Interviewer: The starting design is a nanobody against a barnase inhibitor from Betaproteobacteria.

The target sequence, possibly one domain of the protein, is: MKTVTLDGAAVKDEPSFHAECQRVFGFPTFYGGNMSAWVDCMGYLDEPDAGMSAVSVQLGEILVLEVKSADAFKSAAPSLWLAFLECVAFVNWRRVEAGARPILAVSAYA

The nanobody sequence is: QVQLVESGGGLVQAGGSLRLSCAASGSIANADAVGWYRQAPGKQRELVAAIFKLSGIKYADSVKGRFTLSRDNAKNTVYLQMNSLKPEDTAVYYCNVHYARSYWGQGTQVTVSS

Predicted starting complex, target first:
Amino acid sequence: MKTVTLDGAAVKDEPSFHAECQRVFGFPTFYGGNMSAWVDCMGYLDEPDAGMSAVSVQLGEILVLEVKSADAFKSAAPSLWLAFLECVAFVNWRRVEAGARPILAVSAYA
Amino acid sequence: QVQLVESGGGLVQAGGSLRLSCAASGSIANADAVGWYRQAPGKQRELVAAIFKLSGIKYADSVKGRFTLSRDNAKNTVYLQMNSLKPEDTAVYYCNVHYARSYWGQGTQVTVSS
């Protein structure tokens, strides 16, 4: 099990969310800064050779997305918080539909 | 399992063009991504161009404006048109199709001579 931490207090809007994620994950320079691009990058967390993230997990391992100061994130951008959780679920669903196992979990606290 | 066969590589002079093709043994219409990677000797494999289902076509900065990625879903085929080739484009080019995991071809050599 591998854990990365997003600073929820740094998230004020979509640009700051995607900047924080790009900082933490090291997304490529063509990263579009939207949830579609986010979902596409997350599909490669167990494939470090694809260059979509500097963070990787072993085959069959789950990445825990720890969100600290989650109340700040939720307060500043409630719709984005919900979209984030939906996209985490969607990444996992894509994998399950293709016969793979889920790859993401969220651990959120204030 | 998806099998991928690349073709169209070869030796070309700088400034020339090549068109790579990748034939898939199964449907690519619903893949999460389809595209091309390359690996030069002693270097890590790098993305050249891919069509991501959600975010669209993306190109490495080093090939933008020179390479064009396309696909024909009816033929389960992915194409890479490579124009204005440079010696630094010399590499083995690999077709990639992603369905929760990557499927790779065996690669086709592209050599660009100065």
């Amino acid at each position: 099990m591998k854990t990365v931490t997003l600073d929820g207090a740094a998230v004020k809007d979509e640009p700051s969310f995607h900047a924080e994620c790009q900082r933490v994950f090291g997304f490529p320079t063509f990263y579009g800064g939207n949830m579609s691009a986010w979902v596409d990058c997350m599909g490669y967390l167990d494939e470090p050779d694809a260059g979509m993230s500097a963070v990787s997990v072993q085959l069959g391992e789950i990445l825990v997305l720890e969100v600290k100061s989650a109340d700040a994130f939720k307060s500043a951008a409630p719709s984005l918080w919900l979209a984030f959780l939906e996209c985490v679920a969607f990444v996992n669903w894509r994998r399950v539909e293709a016969g793979a196992r889920p790859i993401l979990a969220v651990s959120a606290y204030a | 399992q998806v099998q991928l066969v690349e073709s169209g590589g070869g030796l070309v002079q700088a400034g020339g063009s090549l068109r790579l093709s990748c034939a898939a043994s199964g449907s690519i219409a619903n893949a999460d991504a389809v595209g091309w990677y390359r690996q030069a000797p002693g270097k890590q494999r790098e993305l050249v161009a891919a069509i991501f289902k959600l975010s669209g076509i993306k190109y490495a900065d080093s090939v933008k404006g020179r390479f064009t990625l396309s696909r024909d879903n009816a033929k389960n085929t992915v194409y890479l048109q490579m124009n204005s080739l440079k010696p630094e484009d010399t590499a083995v080019y690999y077709c990639n199709v992603h369905y929760a995991r990557s499927y790779w071809g065996q690669g086709t050599q592209v050599t660009v001579s100065s």

How does it sit?

Designer: These structures and binding changes are computational predictions, not observations. Numbering runs sequentially along each chain. The binder's CDR2 loop lays Phe52, Leu54 and Ser55 around the target helix bearing Asp40. Asp32 in CDR1 forms a salt bridge with target Arg94, while His98 and Ser102 in CDR3 hydrogen-bond to target Glu47. The framework also touches the target, including Phe30 and Ala50.

Interviewer: What happens on changing the binder's leucine 54 to phenylalanine?

Designer: Predicted binding is reduced. Leucine rests against target Ser36, Val39 and Arg94. The ring keeps Ser36 and Val39 and reaches Asp40 and Phe90, but leaves Arg94, and binder Asp61 loses its hydrogen bond to target Thr29. The extra bulk may shift the fit.

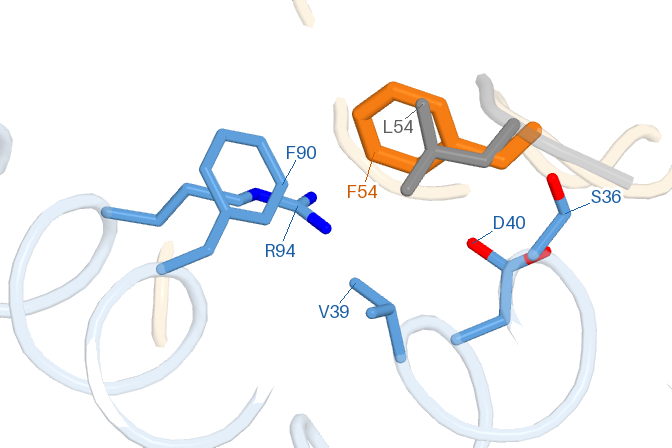
Leucine 54 to phenylalanine, with the old side chain gray, the new one orange, and target Ser36, Val39, Asp40, Phe90 and Arg94 blue. Only one of the repeated predictions is pictured each time, with dashes for its possible hydrogen bonds; the discussion ignores those that don't recur across predictions.

Interviewer: How about leucine 54 to valine, tyrosine 99 to tryptophan and alanine 100 to glycine?

Designer: Predicted binding is far weaker, and the model cannot place this variant reliably. In CDR3, Tyr99 has no stable contact to lose, and Ala100 only grazes the target. Valine may be too short to replace leucine's packing, but the substitutions cannot be judged separately.

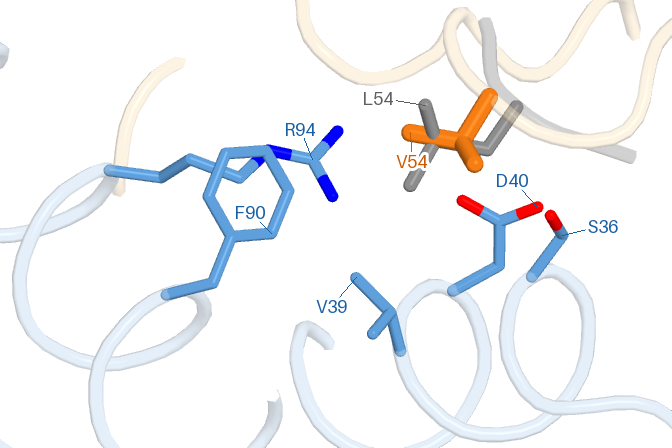
Leucine 54 to valine, with target Ser36, Val39 and Arg94.

Interviewer: And aspartate 32 to asparagine, alanine 33 to isoleucine and leucine 54 to serine?

Designer: Computed binding goes down sharply, leaving no dependable pose. The variant removes the charge facing target Arg94, adds bulk near target Tyr44 and trades leucine's nonpolar surface for a small hydroxyl group. Any of these could contribute.

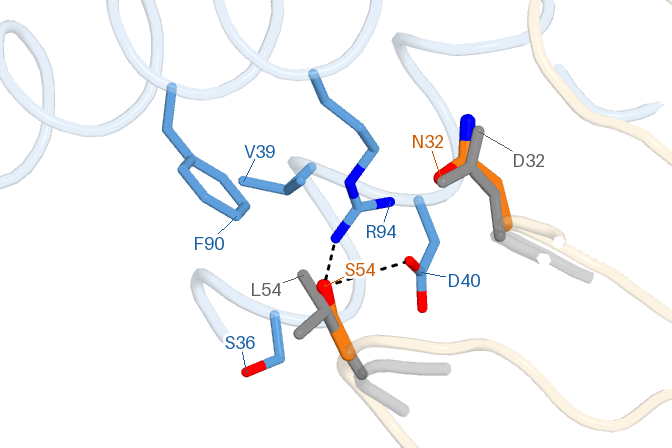
Leucine 54 to serine and aspartate 32 to asparagine, with target Ser36, Val39 and Arg94.

Interviewer: What about phenylalanine 52 to valine alone?

Designer: It is predicted to bind much worse. Phe52 lies against target Asp40, Tyr44 and Met52, and with valine the binder's placement becomes uncertain. A small branched side chain probably cannot cover the surface that the flat ring does.

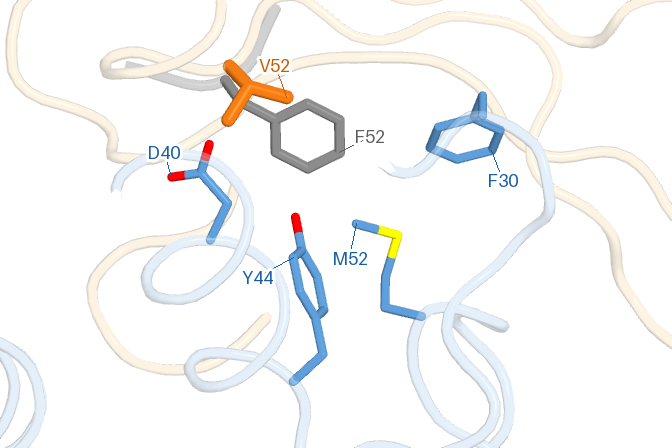
Phenylalanine 52 to valine, with target Phe30, Asp40, Tyr44 and Met52.

Interviewer: In CDR3, what does serine 102 to lysine do?

Designer: Predicted binding is weaker. Lysine makes a salt bridge with target Asp46, bonds to the backbone of Gly43 and lies along Tyr44 and Glu47. However, serine's hydrogen bonds to Glu47 disappear, as does the one from binder His98, and the new positive charge sits near target Arg95. Those costs seem to outweigh the gains.

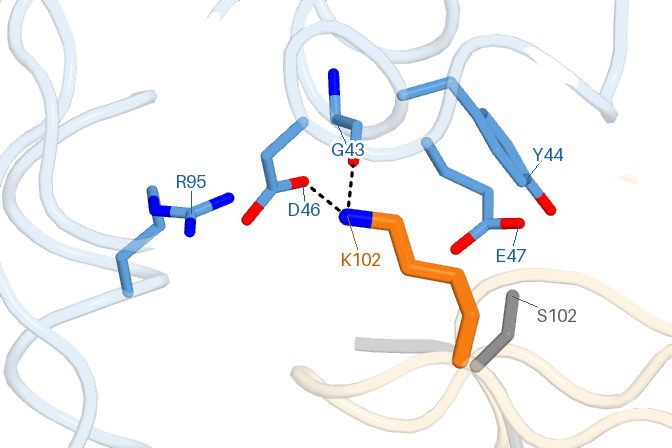
Serine 102 to lysine, with target Gly43, Tyr44, Asp46, Glu47 and Arg95.

Interviewer: Take phenylalanine 52 to arginine, histidine 98 to tyrosine and serine 102 to tyrosine together.

Designer: That variant is far less likely to bind, by the model. It puts a charge where Phe52 provides nonpolar packing, and large rings where His98 and Ser102 bond to target Glu47. Without a trustworthy structure, the cause stays open.

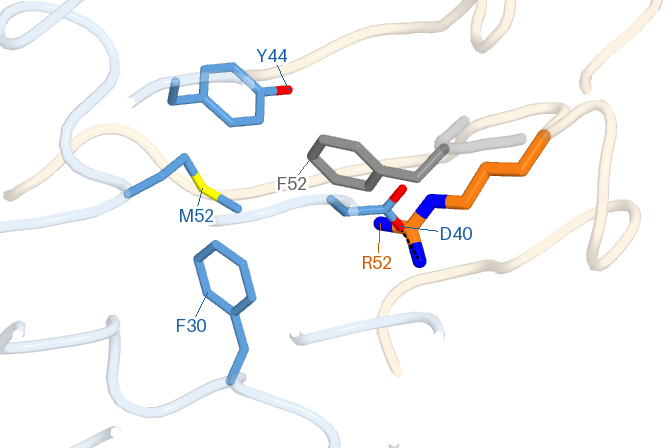
Phenylalanine 52 to arginine, with target Asp40, Tyr44 and Met52.

Interviewer: What of aspartate 32 to serine, lysine 53 to arginine and tyrosine 59 to arginine?

Designer: Predicted binding is greatly reduced, and no clear arrangement emerges. In CDR2, Lys53 only brushes target Arg94, and Tyr59 target Phe30. Losing Asp32's salt bridge while keeping a positive charge near Arg94 is one possible explanation.

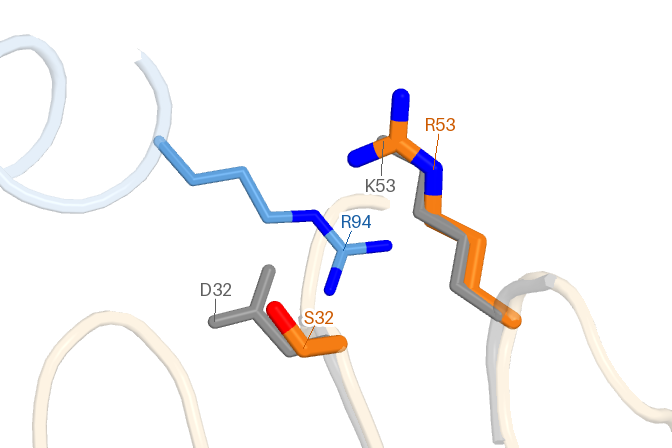
Aspartate 32 to serine and lysine 53 to arginine, with target Arg94.

Interviewer: And alanine 33 to tyrosine, phenylalanine 52 to tyrosine and serine 55 to threonine?

Designer: Computed binding goes down steeply. Each substitution enlarges a side chain near target Tyr44 or Asp40, so crowding is plausible, though the model is too unsure of the complex to show it.

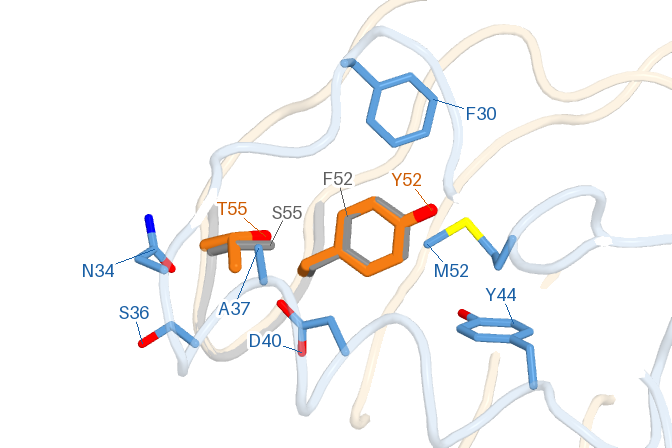
Phenylalanine 52 to tyrosine and serine 55 to threonine, overlaid on the working design's pose, with target Ala37, Asp40, Tyr44 and Met52.

Interviewer: How does leucine 54 to threonine fare?

Designer: It is predicted to bind worse. Threonine keeps target Ser36 and adds a hydrogen bond to Asp40, but gives up Val39 and Arg94, while binder Ser55 comes away from target Ala37. The polar bond apparently does not repay the lost packing.

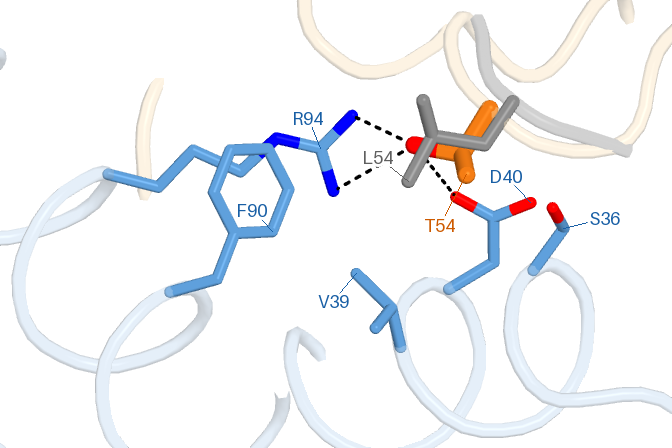
Leucine 54 to threonine, with target Ser36, Val39, Asp40 and Arg94.

Interviewer: And next door, serine 55 to glycine?

Designer: Predicted binding is much weaker, with no settled pose. Serine touches target Ala37 and holds Asp40 through both its backbone and its hydroxyl. Glycine removes the hydroxyl and makes the backbone more flexible, which probably undoes that anchor.

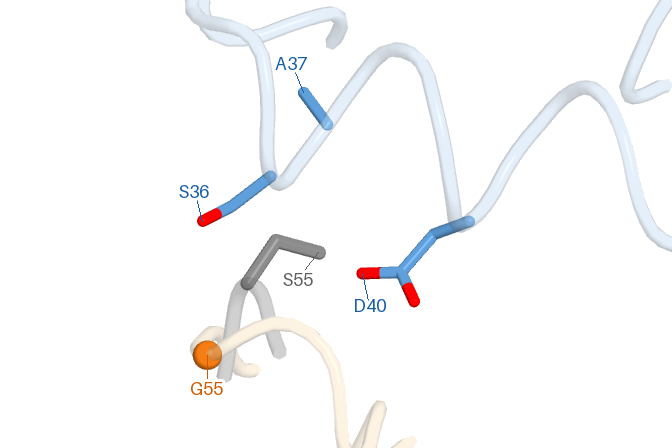
Serine 55 to glycine, overlaid on the working design's pose, with target Ser36, Ala37 and Asp40.

Interviewer: What about leucine 54 to arginine with serine 55 to arginine?

Designer: By the model, this variant is much less likely to bind, and its position is unresolved. Target Asp40 might attract arginine, but these long side chains replace both leucine's packing and serine's compact hydrogen bonding, and target Arg94 may repel them.

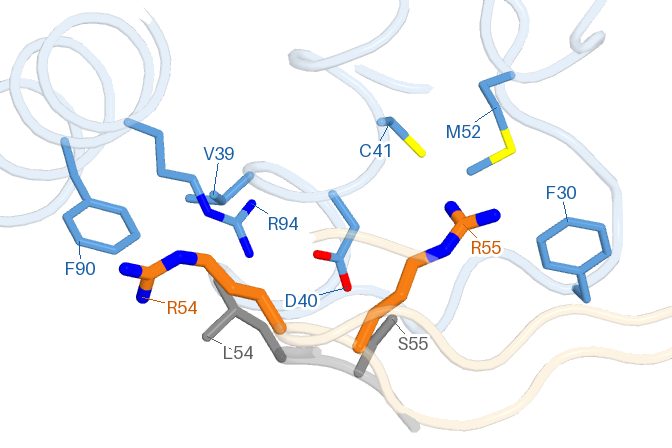
Leucine 54 to arginine and serine 55 to arginine, overlaid on the working design's pose, with target Val39, Asp40 and Arg94.

Interviewer: What follows from aspartate 32 to alanine and tyrosine 99 to proline?

Designer: Predicted binding is sharply reduced, so the starting sequence remains the working design. Alanine cannot form the salt bridge to target Arg94, and proline may distort CDR3 without touching the target. No reliable structure distinguishes these possibilities.

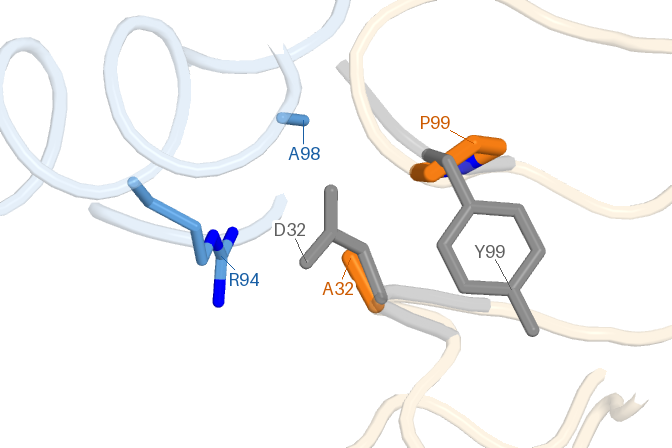
Aspartate 32 to alanine and tyrosine 99 to proline, with target Arg94 and Ala98.

Interviewer: And aspartate 32 to asparagine with tyrosine 99 to asparagine?

Designer: Predicted binding is improved, and this becomes the working design. Asn32 stays against target Arg94, with a hydrogen bond replacing the salt bridge, and binder Tyr37 gains a hydrogen bond to the backbone of target Ala50. Position 99 has no lasting contact before or after. The contacts do not fully explain the gain, and neither substitution can take sole credit.

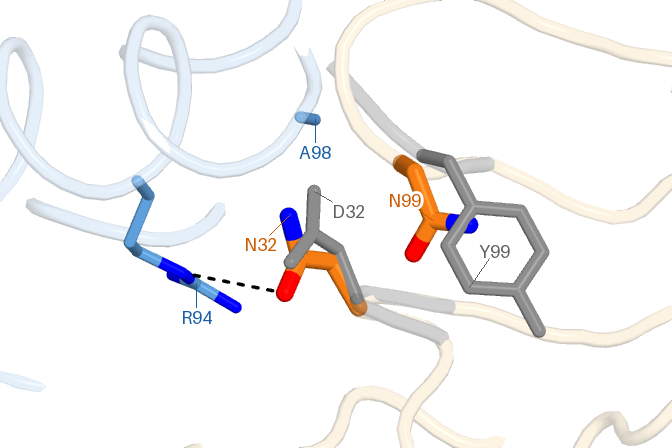
Aspartate 32 to asparagine and tyrosine 99 to asparagine, with target Arg94 and Ala98.

Interviewer: From there, what does lysine 53 to glutamate do?

Designer: Computed binding goes up, and the substitution is kept. Lysine offers target Arg94 only a glancing contact and a like charge, whereas glutamate forms a salt bridge with it. Binder Asn32 loses its hydrogen bond to that arginine, but the charge pairing appears to be worth more.

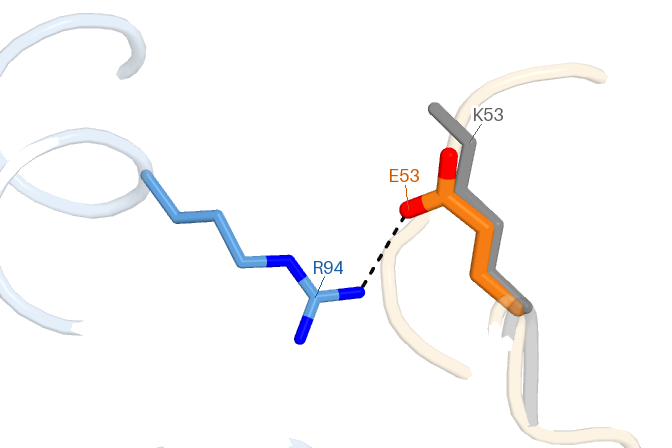
Lysine 53 to glutamate, with target Arg94.

Interviewer: How about asparagine 30 to glycine, in CDR1?

Designer: Predicted binding is essentially unchanged. Neither residue engages the target consistently, which may be why the exchange matters little. The working design keeps Asn30.

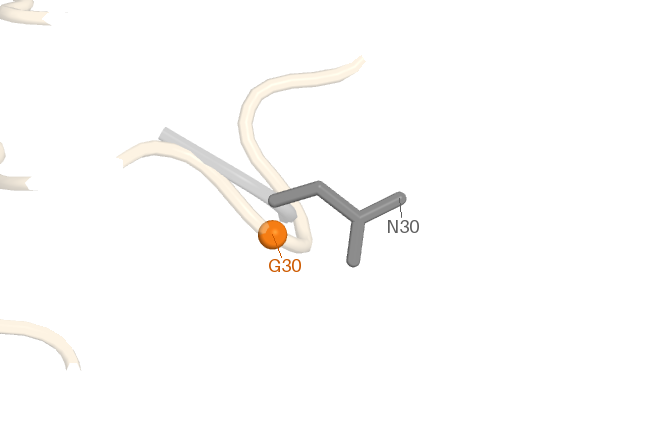
Asparagine 30 to glycine, with no target residue near enough to draw.

Interviewer: What about histidine 98 to asparagine, asparagine 99 to isoleucine and alanine 100 to glycine?

Designer: Predicted binding is stronger, and all three enter the working design. Like histidine, Asn98 bonds to the backbone of target Gly43 and rests on Tyr44, though the bond to Glu47 goes. Position 99 still just skims target Ala98. Gly100 keeps the backbone hydrogen bond that alanine by now makes to target Arg95, without alanine's packing.

Elsewhere, binder Ala33 and Asn96 engage target Tyr44, and binder Tyr37 meets target Met52. Meanwhile binder Phe52 leaves target Phe30 and Tyr44, and binder Leu54 leaves target Asp40. The benefit may lie in this overall resettling, with no single substitution isolated.

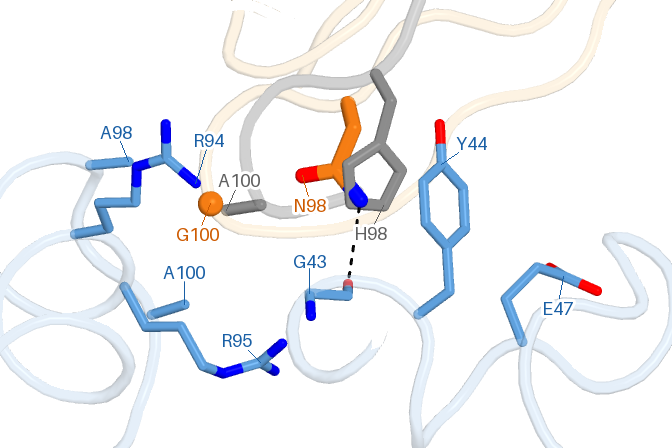
Alanine 100 to glycine and histidine 98 to asparagine, with target Gly43, Tyr44, Glu47 and Arg95.

Interviewer: And phenylalanine 52 to tryptophan, leucine 54 to methionine and serine 55 to glycine?

Designer: This variant is predicted to bind far worse, without a credible pose. It alters the packing against target Met52 and Val39 and removes the hydroxyl holding Asp40. The earlier result for Gly55 alone makes it a suspect, although the other substitutions may contribute.

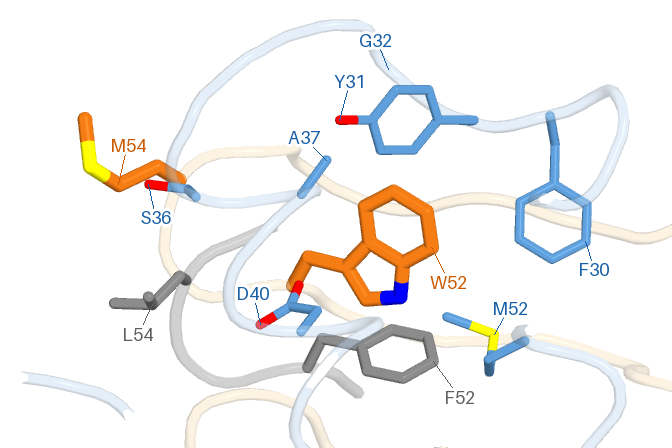
Phenylalanine 52 to tryptophan and leucine 54 to methionine, with target Phe30, Ser36, Asp40 and Met52.

Interviewer: What about leucine 54 to methionine with serine 102 to glycine?

Designer: Computed binding goes down a long way. Methionine keeps leucine's partners, adds target Asp40 and Phe90, and bonds to Asp40 through its backbone, while binder Phe52 regains target Tyr44. But Ser102 now lies against target Tyr44 and Glu47, whereas glycine scarcely reaches Glu47, and binder Trp104 loses its packing there too. A loosened CDR3 could be responsible, but so could methionine's fit.

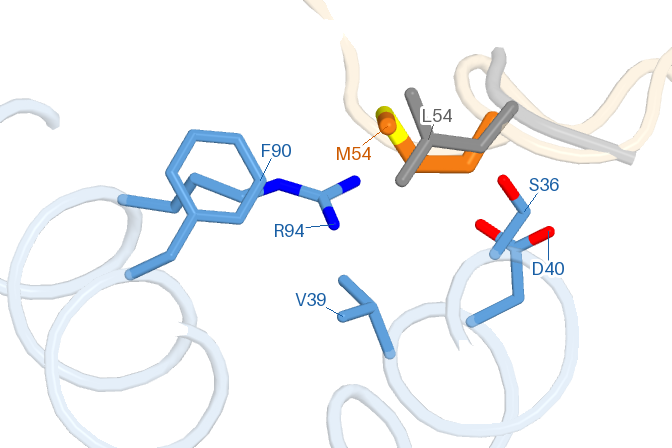
Leucine 54 to methionine, with target Ser36, Val39, Asp40, Phe90 and Arg94.

Interviewer: Which design is best overall?

Designer: The working design carrying Asn32, Glu53, Asn98, Ile99 and Gly100. It is predicted to bind far better than the start, and the model is confident of its interface.

Its sequence is: QVQLVESGGGLVQAGGSLRLSCAASGSIANANAVGWYRQAPGKQRELVAAIFELSGIKYADSVKGRFTLSRDNAKNTVYLQMNSLKPEDTAVYYCNVNIGRSYWGQGTQVTVSS

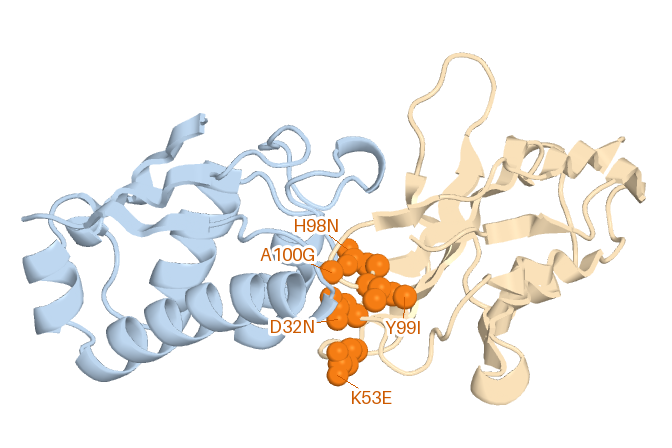
The whole final complex, with the target pale blue, the binder pale orange and side chains that differ from the start as orange spheres.

Interviewer: So what does this target want from a binder?

Designer: The predictions favor a closely fitted CDR2: phenylalanine at 52 against target Asp40 and Met52, leucine at 54 against target Ser36, Val39 and Arg94, and serine at 55 hydrogen-bonding to Asp40. They also favor an acidic residue at 53 to pair with Arg94, with binder Asn32 alongside.

In CDR3, they favor compact polar side chains at 96, 98 and 102 around target Tyr44, and a backbone bond from 100 to target Arg95, though the substitutions at 98 to 100 are supported only as a group. Framework Tyr37, Leu47, Lys58 and Trp104 extend the interface over target Phe30, Glu47, Ala50 and Met52.

The predictions argue most clearly against shrinking 52 to valine or removing the hydroxyl at 55. They also disfavor phenylalanine or threonine at 54, and lysine at 102 near target Arg95, even though each of these makes new contacts.